A minibinder against the transcriptional regulator GltR

The surface this binder covers on the HTH-type transcriptional regulator GltR, from Lachnospiraceae, has two main parts: a beta strand with backbone groups free for hydrogen bonding, and a neighbouring patch of aromatic and aliphatic side chains. The 70-residue binder pairs a strand of its own with the former and lays its first helix across the latter.

The target sequence, which may be one domain of the protein: MDKNLLKYLAFVKTVDTGSFTKAADSLNYAQSSISKMIADLEKEWGISLLQRNKKGVCLTSSGKQIQPYVRKIVSDFEEIQQKVNEINGIQSGTVRIGTFSSVAINWLSDVFARFQKDYPGIDYEMLLGDYEEVEKWIDEGRVDCGFLRLPAGGPLM

The starting binder: SSILSKFEQLKEVVEEAVEEFIENAKKEGKDPDGIRFVFSKKARSSDAGEEEYDELEKYLNDKIEELKKQ

In silico complex, binder last:
């Protein structure tokens, strides 16, 4: 049993929410447990992953470099549970969608509420940001999909 | 693979969400040009292979372009 997997989940959730308290609430753990799991991970690796600023908790430079790898591990672990559920005939999981502020939260929420009636085991999380934030979240794997705006005559795939 | 299978089951709902998104951008006077739908690298690393994600992504983005012309 990999005892570090819960620490990886704690790390990813804290990054996503920007807060030890919110991550703890989401995972149904005490805030002190989340904080300790991440501190233990930092001690084991000999690097600092998170720092505080005026807006809450955010990644250090080292944290930014390691986050994509940790996030992939967590994602693959979640896929095991999703596959087990599929074998048992249960559709479940969370789809994370990045979108920019021009999208009306109520309209998308109504559409996804209709979808949840057909597929009650599937949850949706929407992260609202500007175009640069959504692009970054796609690249980091913080969301599964999203709506982007490309520059005219620009570039790059 | 589980993200792709969820979206395959969802195609009609996703189309409706895209339609509402474009329609409301137009009502708010915001330019929908250049908007596209994208799957993350994390989603694409599933067992399904990148070609299936490319096909679904193209399908959804073709729908977005059709809606812009309406």
């Amino acid at each position: 049993m990999d005892k570090n997997l819960l620490k990886y989940l704690a790390f990813v959730k804290t990054v996503d929410t920007g807060s030890f308290t919110k991550a703890a609430d989401s995972l149904n753990y005490a805030q002190s447990s989340i904080s300790k799991m991440i501190a233990d991970l930092e001690k084991e690796w000999g690097i600092s992953l998170l720092q505080r600023n005026k807006k809450g908790v955010c990644l250090t430079s080292s944290g930014k470099q390691i986050q994509p790898y940790v996030r992939k591990i967590v994602s693959d672990f979640e896929e095991i549970q999703q596959k087990v559920n599929e074998i048992n005939g249960i559709q479940s999981g969370t789809v994370r969608i990045g979108t920019f502020s021009s999208v009306a939260i109520n309209w998308l929420s109504d559409v996804f509420a209709r979808f949840q009636k057909d597929y009650p085991g599937i949850d949706y999380e929407m992260l609202l940001g500007d175009y640069e934030e959504v692009e970054k979240w796609i690249d980091e794997g913080r969301v599964d999909c999203g709506f982007l705006r490309l520059p005219a005559g620009g570039p790059l795939m | 693979s589980s993200i792709l299978s969820k979206f395959e089951q969802l195609k009609e709902v996703v189309e409706e969400a895209v339609e509402e998104f474009i329609e409301n951008a137009k009502k708010e006077g915001k330019d929908p040009d250049g908007i596209r739908f994208v799957f993350s690298k994390k989603a694409r690393s599933s067992d399904a292979g990148e070609e299936e994600y490319d096909e679904l992504e193209k399908y959804l983005n073709d729908k977005i372009e059709e809606l812009k012309k309406q």

The structures and effects on binding described here all come from computation, so they are plausible guesses and not measurements. Every mutation is made in the best binder so far, which we call the incumbent.

What does L10H do to predicted binding? It impairs it severely. The binder's L10, in the first helix, rests against the target's Y124, and with histidine there the binder has no reliable placement. A polar ring is probably a poor substitute for leucine on this oily patch.

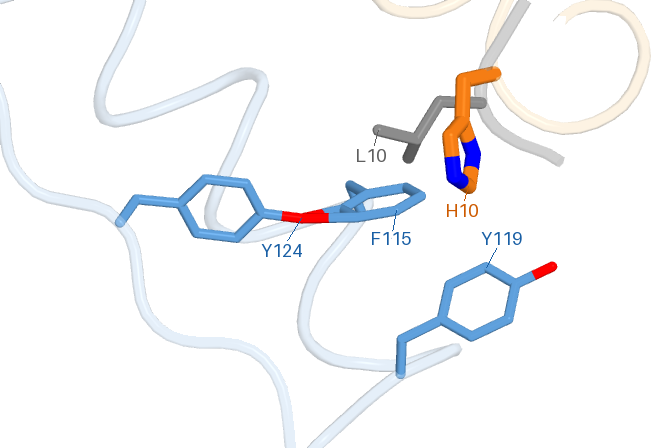
L10H, with the old side chain in gray, the new one in orange, and target residues F115, Y119 and Y124 in blue. The close-ups each come from a single predicted structure, whose polar contacts are dashed; the text counts only contacts that most of the models share.

Does N24F+G34S do anything to predicted binding at all? Yes, it weakens it. Helix residue N24 touches the target's W107, and phenylalanine reaches S101 and V103 too. Serine at loop position 34 keeps glycine's backbone hydrogen bond to target L150. These contacts do not explain the loss.

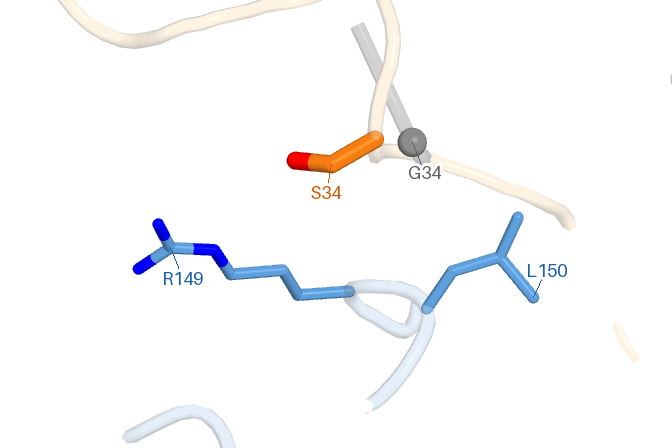
G34S beside target residues R149 and L150.

Can you tell how predicted binding shifts, if at all, with L10Y+E28I? It shifts downward, and no dependable complex emerges. The binder's E28 has no lasting target contact, so suspicion falls on position 10, where a polar ring again replaces the leucine against target Y124.

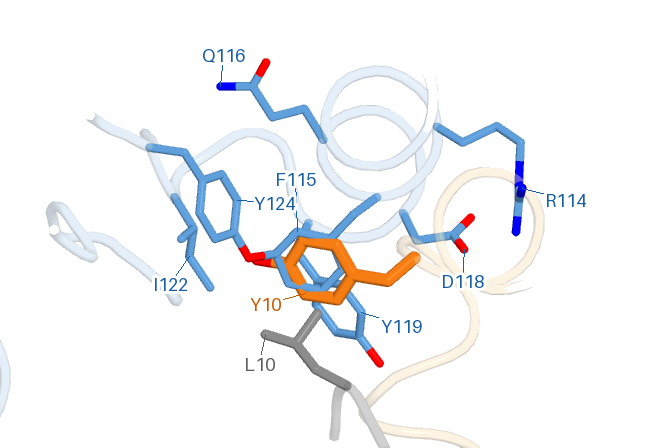
L10Y laid onto the earlier design's pose, near target F115, Y119, I122 and Y124.

Is predicted binding increased, decreased or unchanged by D31T+R36P? Greatly decreased. Loop residue D31 only grazes the target's R149, but strand residue R36 pairs its backbone with target L148 and leans on L150. The variant cannot be placed with confidence. Proline lacks an amide hydrogen and fits strands badly, making it the likelier culprit.

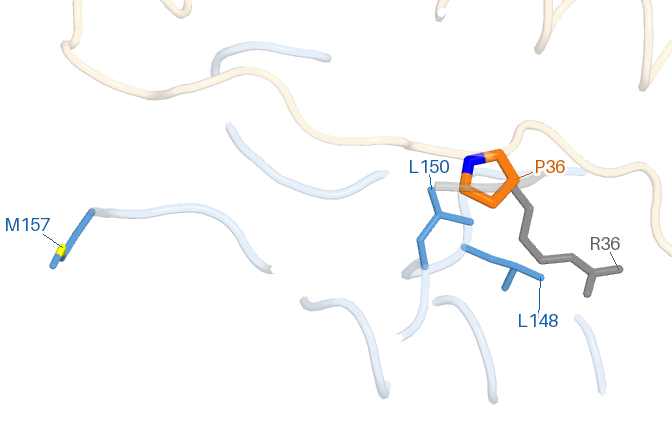
R36P with target residues L148, L150 and M157.

True or false: the K6E design and the incumbent are predicted to bind about equally? False; the variant is expected to bind worse. K6, early in the binder's helix, lies against target I122, while glutamate leaves the docking uncertain. Either the shorter side chain or the reversed charge could be responsible.

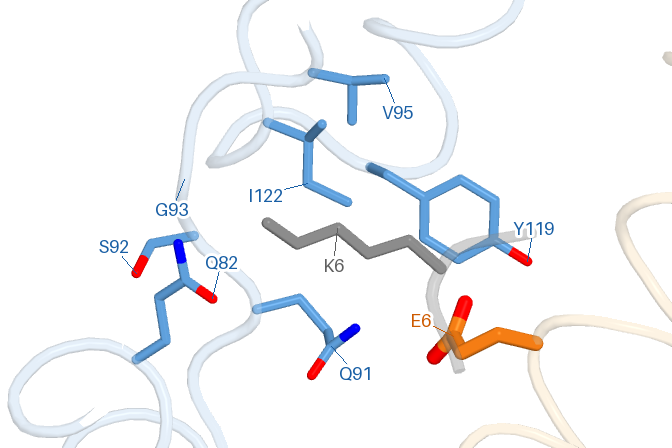
K6E laid onto the earlier design's pose, near target Q91, Y119 and I122.

What does A17K do to modelled binding? It impairs it. The binder's small A17 sits against target L108, and the lysine design finds no settled position. Presumably a long, charged side chain is hard to accommodate where the helix comes close to a nonpolar surface.

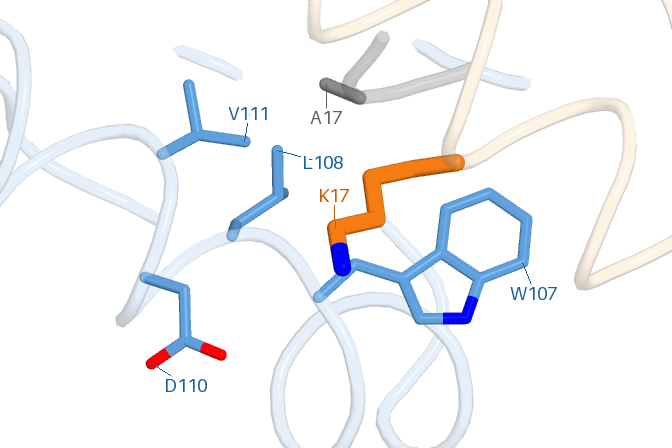
A17K among target residues W107, L108, D110 and V111.

Does F21V change predicted binding at all? Not really, it is neutral. Helix residue F21 touches the target's F100, and valine keeps that contact while also meeting F147. A smaller hydrophobic group seems sufficient, but a tie leaves the incumbent in place.

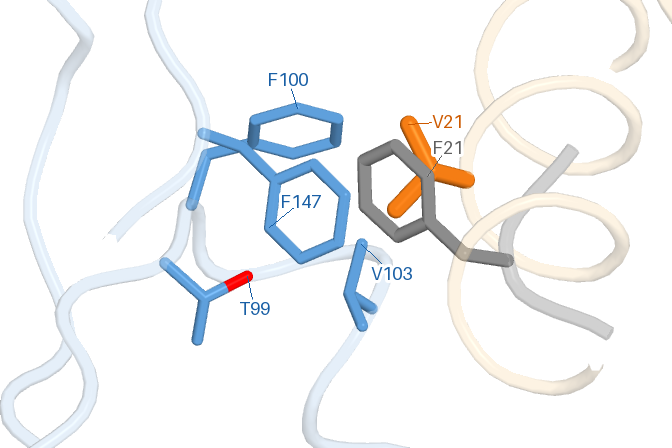
F21V facing target residues F100, V103 and F147.

How does predicted binding shift with Q9L+F21L? It hardly moves. The binder's Q9 hydrogen bonds with target Q91 and Y119, whereas leucine nestles among F115, Y119 and Y124. Position 21 trades target F100 for F147. Elsewhere on the helix, V13 gains target V111, and A17 takes over from N24 against target W107. Gains and losses may simply cancel.

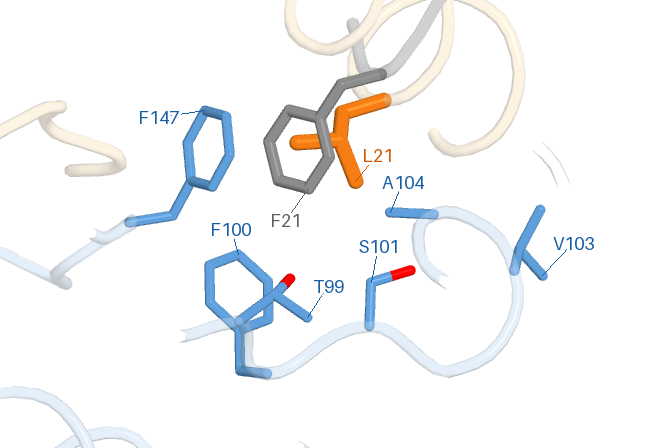
F21L near target residues F100, A104 and F147.

Would you class predicted binding with F37M as increased, decreased or unchanged? Decreased. F37, on the binder's strand, covers the target's C145, G146 and F147, and methionine yields no trustworthy arrangement. Both are hydrophobic, so the broad, rigid ring is probably what matters.

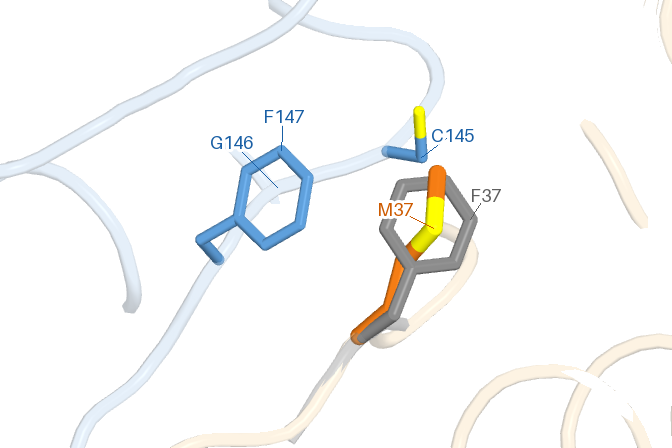
F37M over target residues C145, G146 and F147.

Is it true that G34F+S40K about matches the incumbent in predicted binding? No, it is far worse, with no clear bound position. The binder's G34 and S40 flank its strand. G34 bonds to the backbone of target L150, while S40 touches target I138 and hydrogen bonds to the backbone of V143 and D144. Bulk at either end could disrupt the pairing.

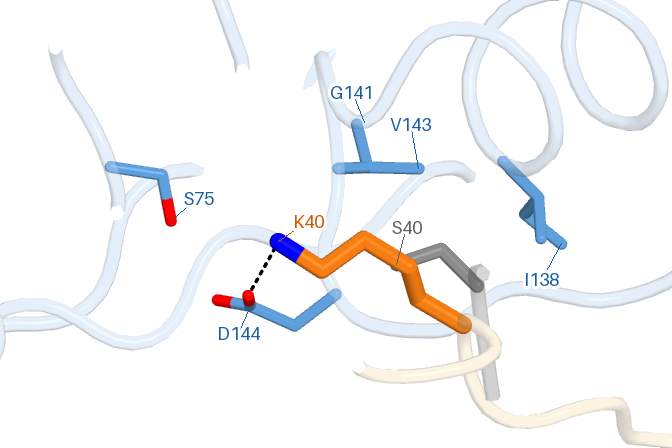
S40K with target residues I138, G141, V143 and D144.

What does K42T do to predicted binding? It leaves it about unchanged. K42, in the binder's second helix, hydrogen bonds to the backbone of target G141 and forms a salt bridge with D144. Threonine merely brushes target P68, R71, K72, E140 and G141. Meanwhile, binder V13 gains target V111 and binder N24 loses target W107. The lysine's polar bonds apparently bring little net benefit.

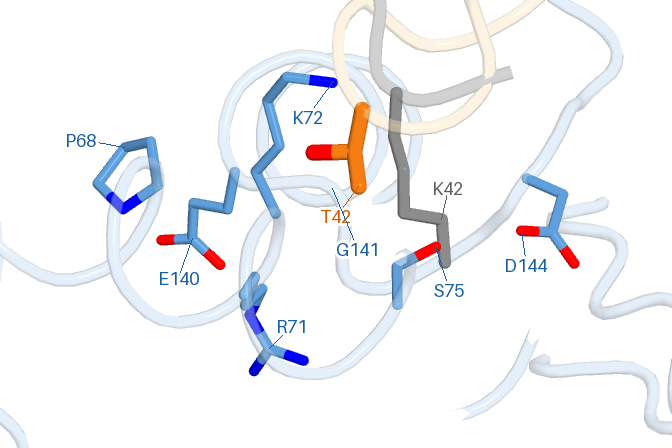
K42T near target residues R71, K72, G141 and D144.

Does R36I+A43S have any effect on predicted binding? Yes, it weakens it, and the binder's placement becomes doubtful. Isoleucine should be able to keep R36's backbone bond to target L148, and the binder's A43 only skims target D144, so the contacts offer no clear explanation.

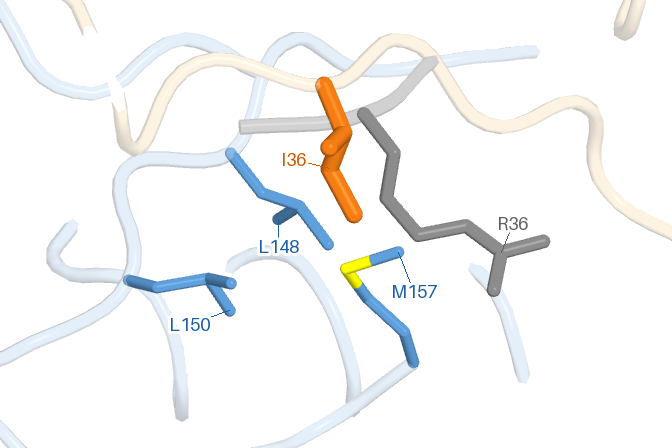
R36I beside target residues L148, L150 and M157.

Which way, if any, does S40F move predicted binding? Downward. Phenylalanine removes the hydroxyl that bonds to the target backbone at V143 and D144, and no convincing complex results. Together with the earlier lysine design, this suggests that position 40 needs a small hydrogen-bonding side chain.

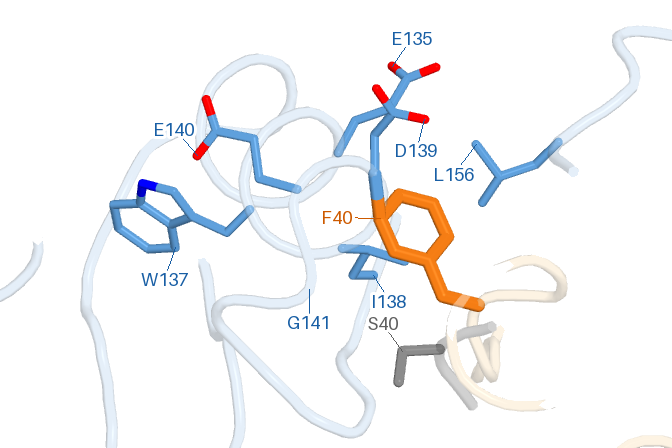
S40F near target residues W137, I138, D139 and G141.

Does E12A+A25M leave predicted binding increased, decreased or unchanged? Greatly increased. Neither helix position has a steady partner beforehand, but now A12 meets the target's F115 and M25 meets its W107. Near the binder's N terminus, I3 gains target G89 and Q91, L4 makes a backbone hydrogen bond with Q91, and Q9 leaves target Y119. New nonpolar contacts with two aromatic rings plausibly help reseat the helix, though neither mutation can be credited alone. Both carry forward in the new incumbent.

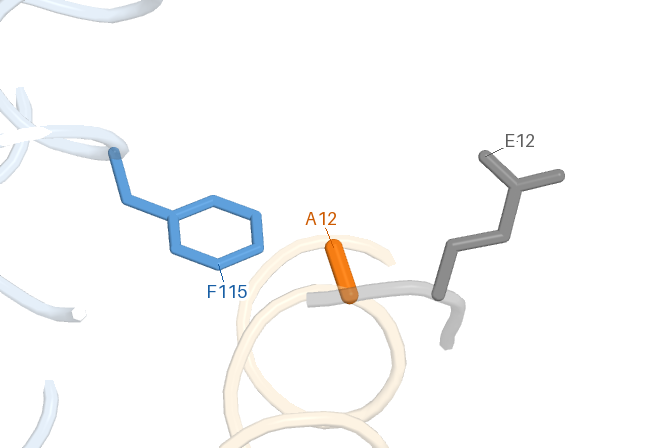
E12A beside target F115, with the old binder laid onto the new pose.

True or false: adding Q9R leaves predicted binding about equal? True. The binder's Q9 now bonds to the backbone of target S92. Arginine instead bonds to target Q82 and forms a salt bridge with E86, still touching I122. Binder K6 gives up target T94 and D144 for a salt bridge with E79. One polar network seems as serviceable as the other, and the incumbent stays.

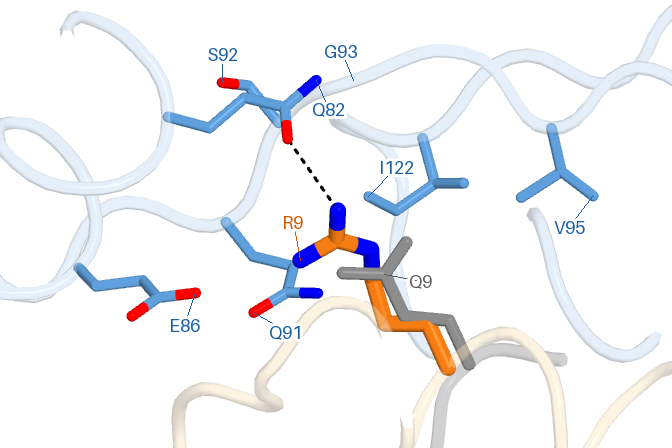
Q9R with target residues Q82, E86, S92 and I122.

What does I3N+F21G do to computed binding? It leaves it much the same. The binder's I3 lies along target E86, G89, I90 and Q91; asparagine keeps Q91 and bonds to the backbone of G89 and I90. Binder F21 touches target F100, A104, W107 and F147, whereas glycine scarcely reaches W107. Binder M25 and E28 also lose W107, while I35 gains target R149. The new contacts may offset these losses, but the mutations are not tested apart, and neither is kept.

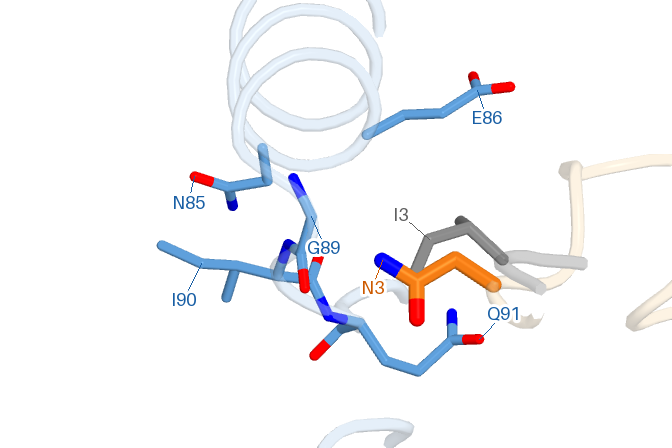
I3N alongside target residues E86, G89, I90 and Q91.

Does G34A do anything to predicted binding? Yes, it weakens it sharply. Alanine keeps the backbone bond to target L150 and even adds side-chain contact there, yet the whole binder shifts. Its I3 leaves target G89 and Q91 for D144, its L4 loses Q91, and its K6 picks up S92 and V95. The loop may need glycine's small size or unusual backbone angles, which would fit the serine and phenylalanine designs too.

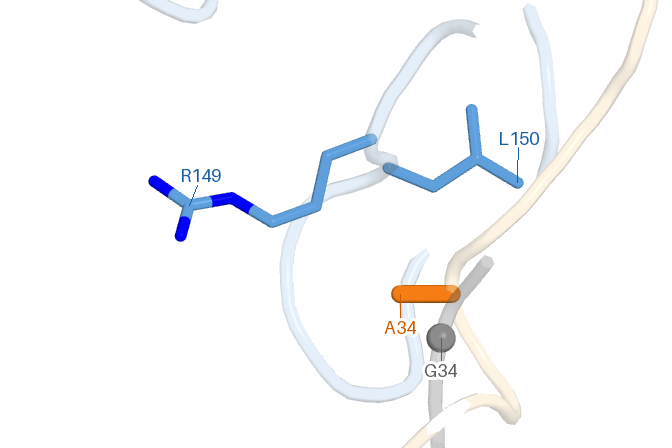
G34A next to target residues R149 and L150.

Can you say how predicted binding shifts, if at all, with K42L? It shifts upward. The lysine bonds with target G141 and D144 but also sits near the target's positive R96. Leucine removes that repulsion and settles against target R71, K72, S75 and G141. Threonine also removed the charge, without benefit in the starting binder, so the fuller packing is the likelier reason. K42L joins the incumbent.

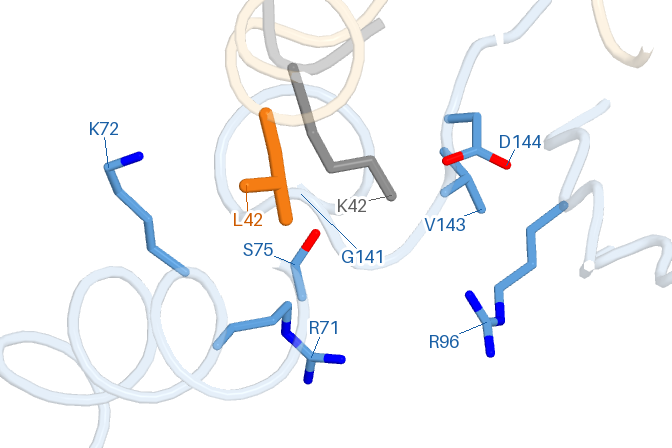
K42L among target residues R71, K72, S75, R96 and G141.

Is predicted binding with I35V increased, decreased or unchanged? Essentially unchanged. Either side chain at this strand position touches the target's F100. Binder V13 gains target V95, while binder F21 and D33 lose target A104 and R149, respectively. The extra methyl group appears dispensable, and the incumbent stands.

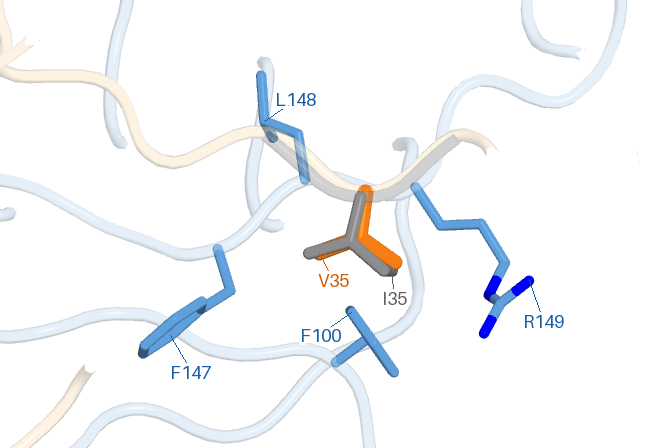
I35V near target residues F100, F147, L148 and R149.

The best design overall is therefore E12A+A25M+K42L, which has a confidently modelled interface and is predicted to bind far better than the start.

Its sequence: SSILSKFEQLKAVVEEAVEEFIENMKKEGKDPDGIRFVFSKLARSSDAGEEEYDELEKYLNDKIEELKKQ

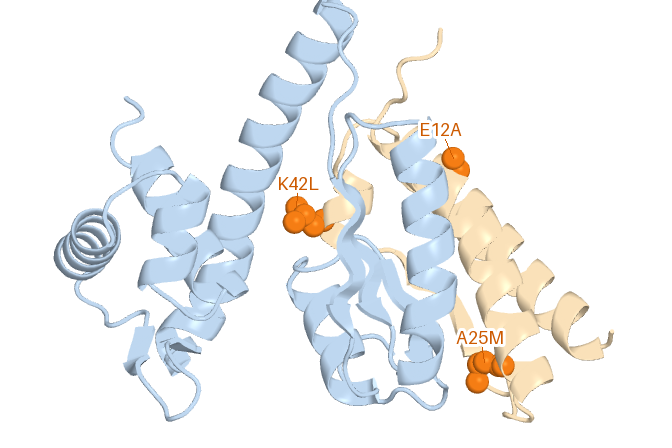
The final complex, with the target in pale blue, the binder in pale orange, and side chains that differ from the start as orange spheres.

What, then, does this target want? The predictions favor a binder strand whose backbone at 36 and 38 pairs with target L148 and G146, with phenylalanine at 37, glycine at 34 and a small hydrogen-bonding serine at 40. Along the binder's first helix they favor leucine at 10, alanine at 17, and lysine over glutamate at 6. They also favor alanine at 12 together with methionine at 25, although only the alanine's contact with target F115 clearly persists in the final complex. At 42 they prefer a leucine that reaches the target helix around R71 to S75.

There is more freedom at binder positions 3, 9 and 21, and either isoleucine or valine serves at 35. The predictions argue against polar rings at 10, a long charged side chain at 17, a flexible one at 37, bulk at 40, probably proline within the strand, and even a methyl group at 34.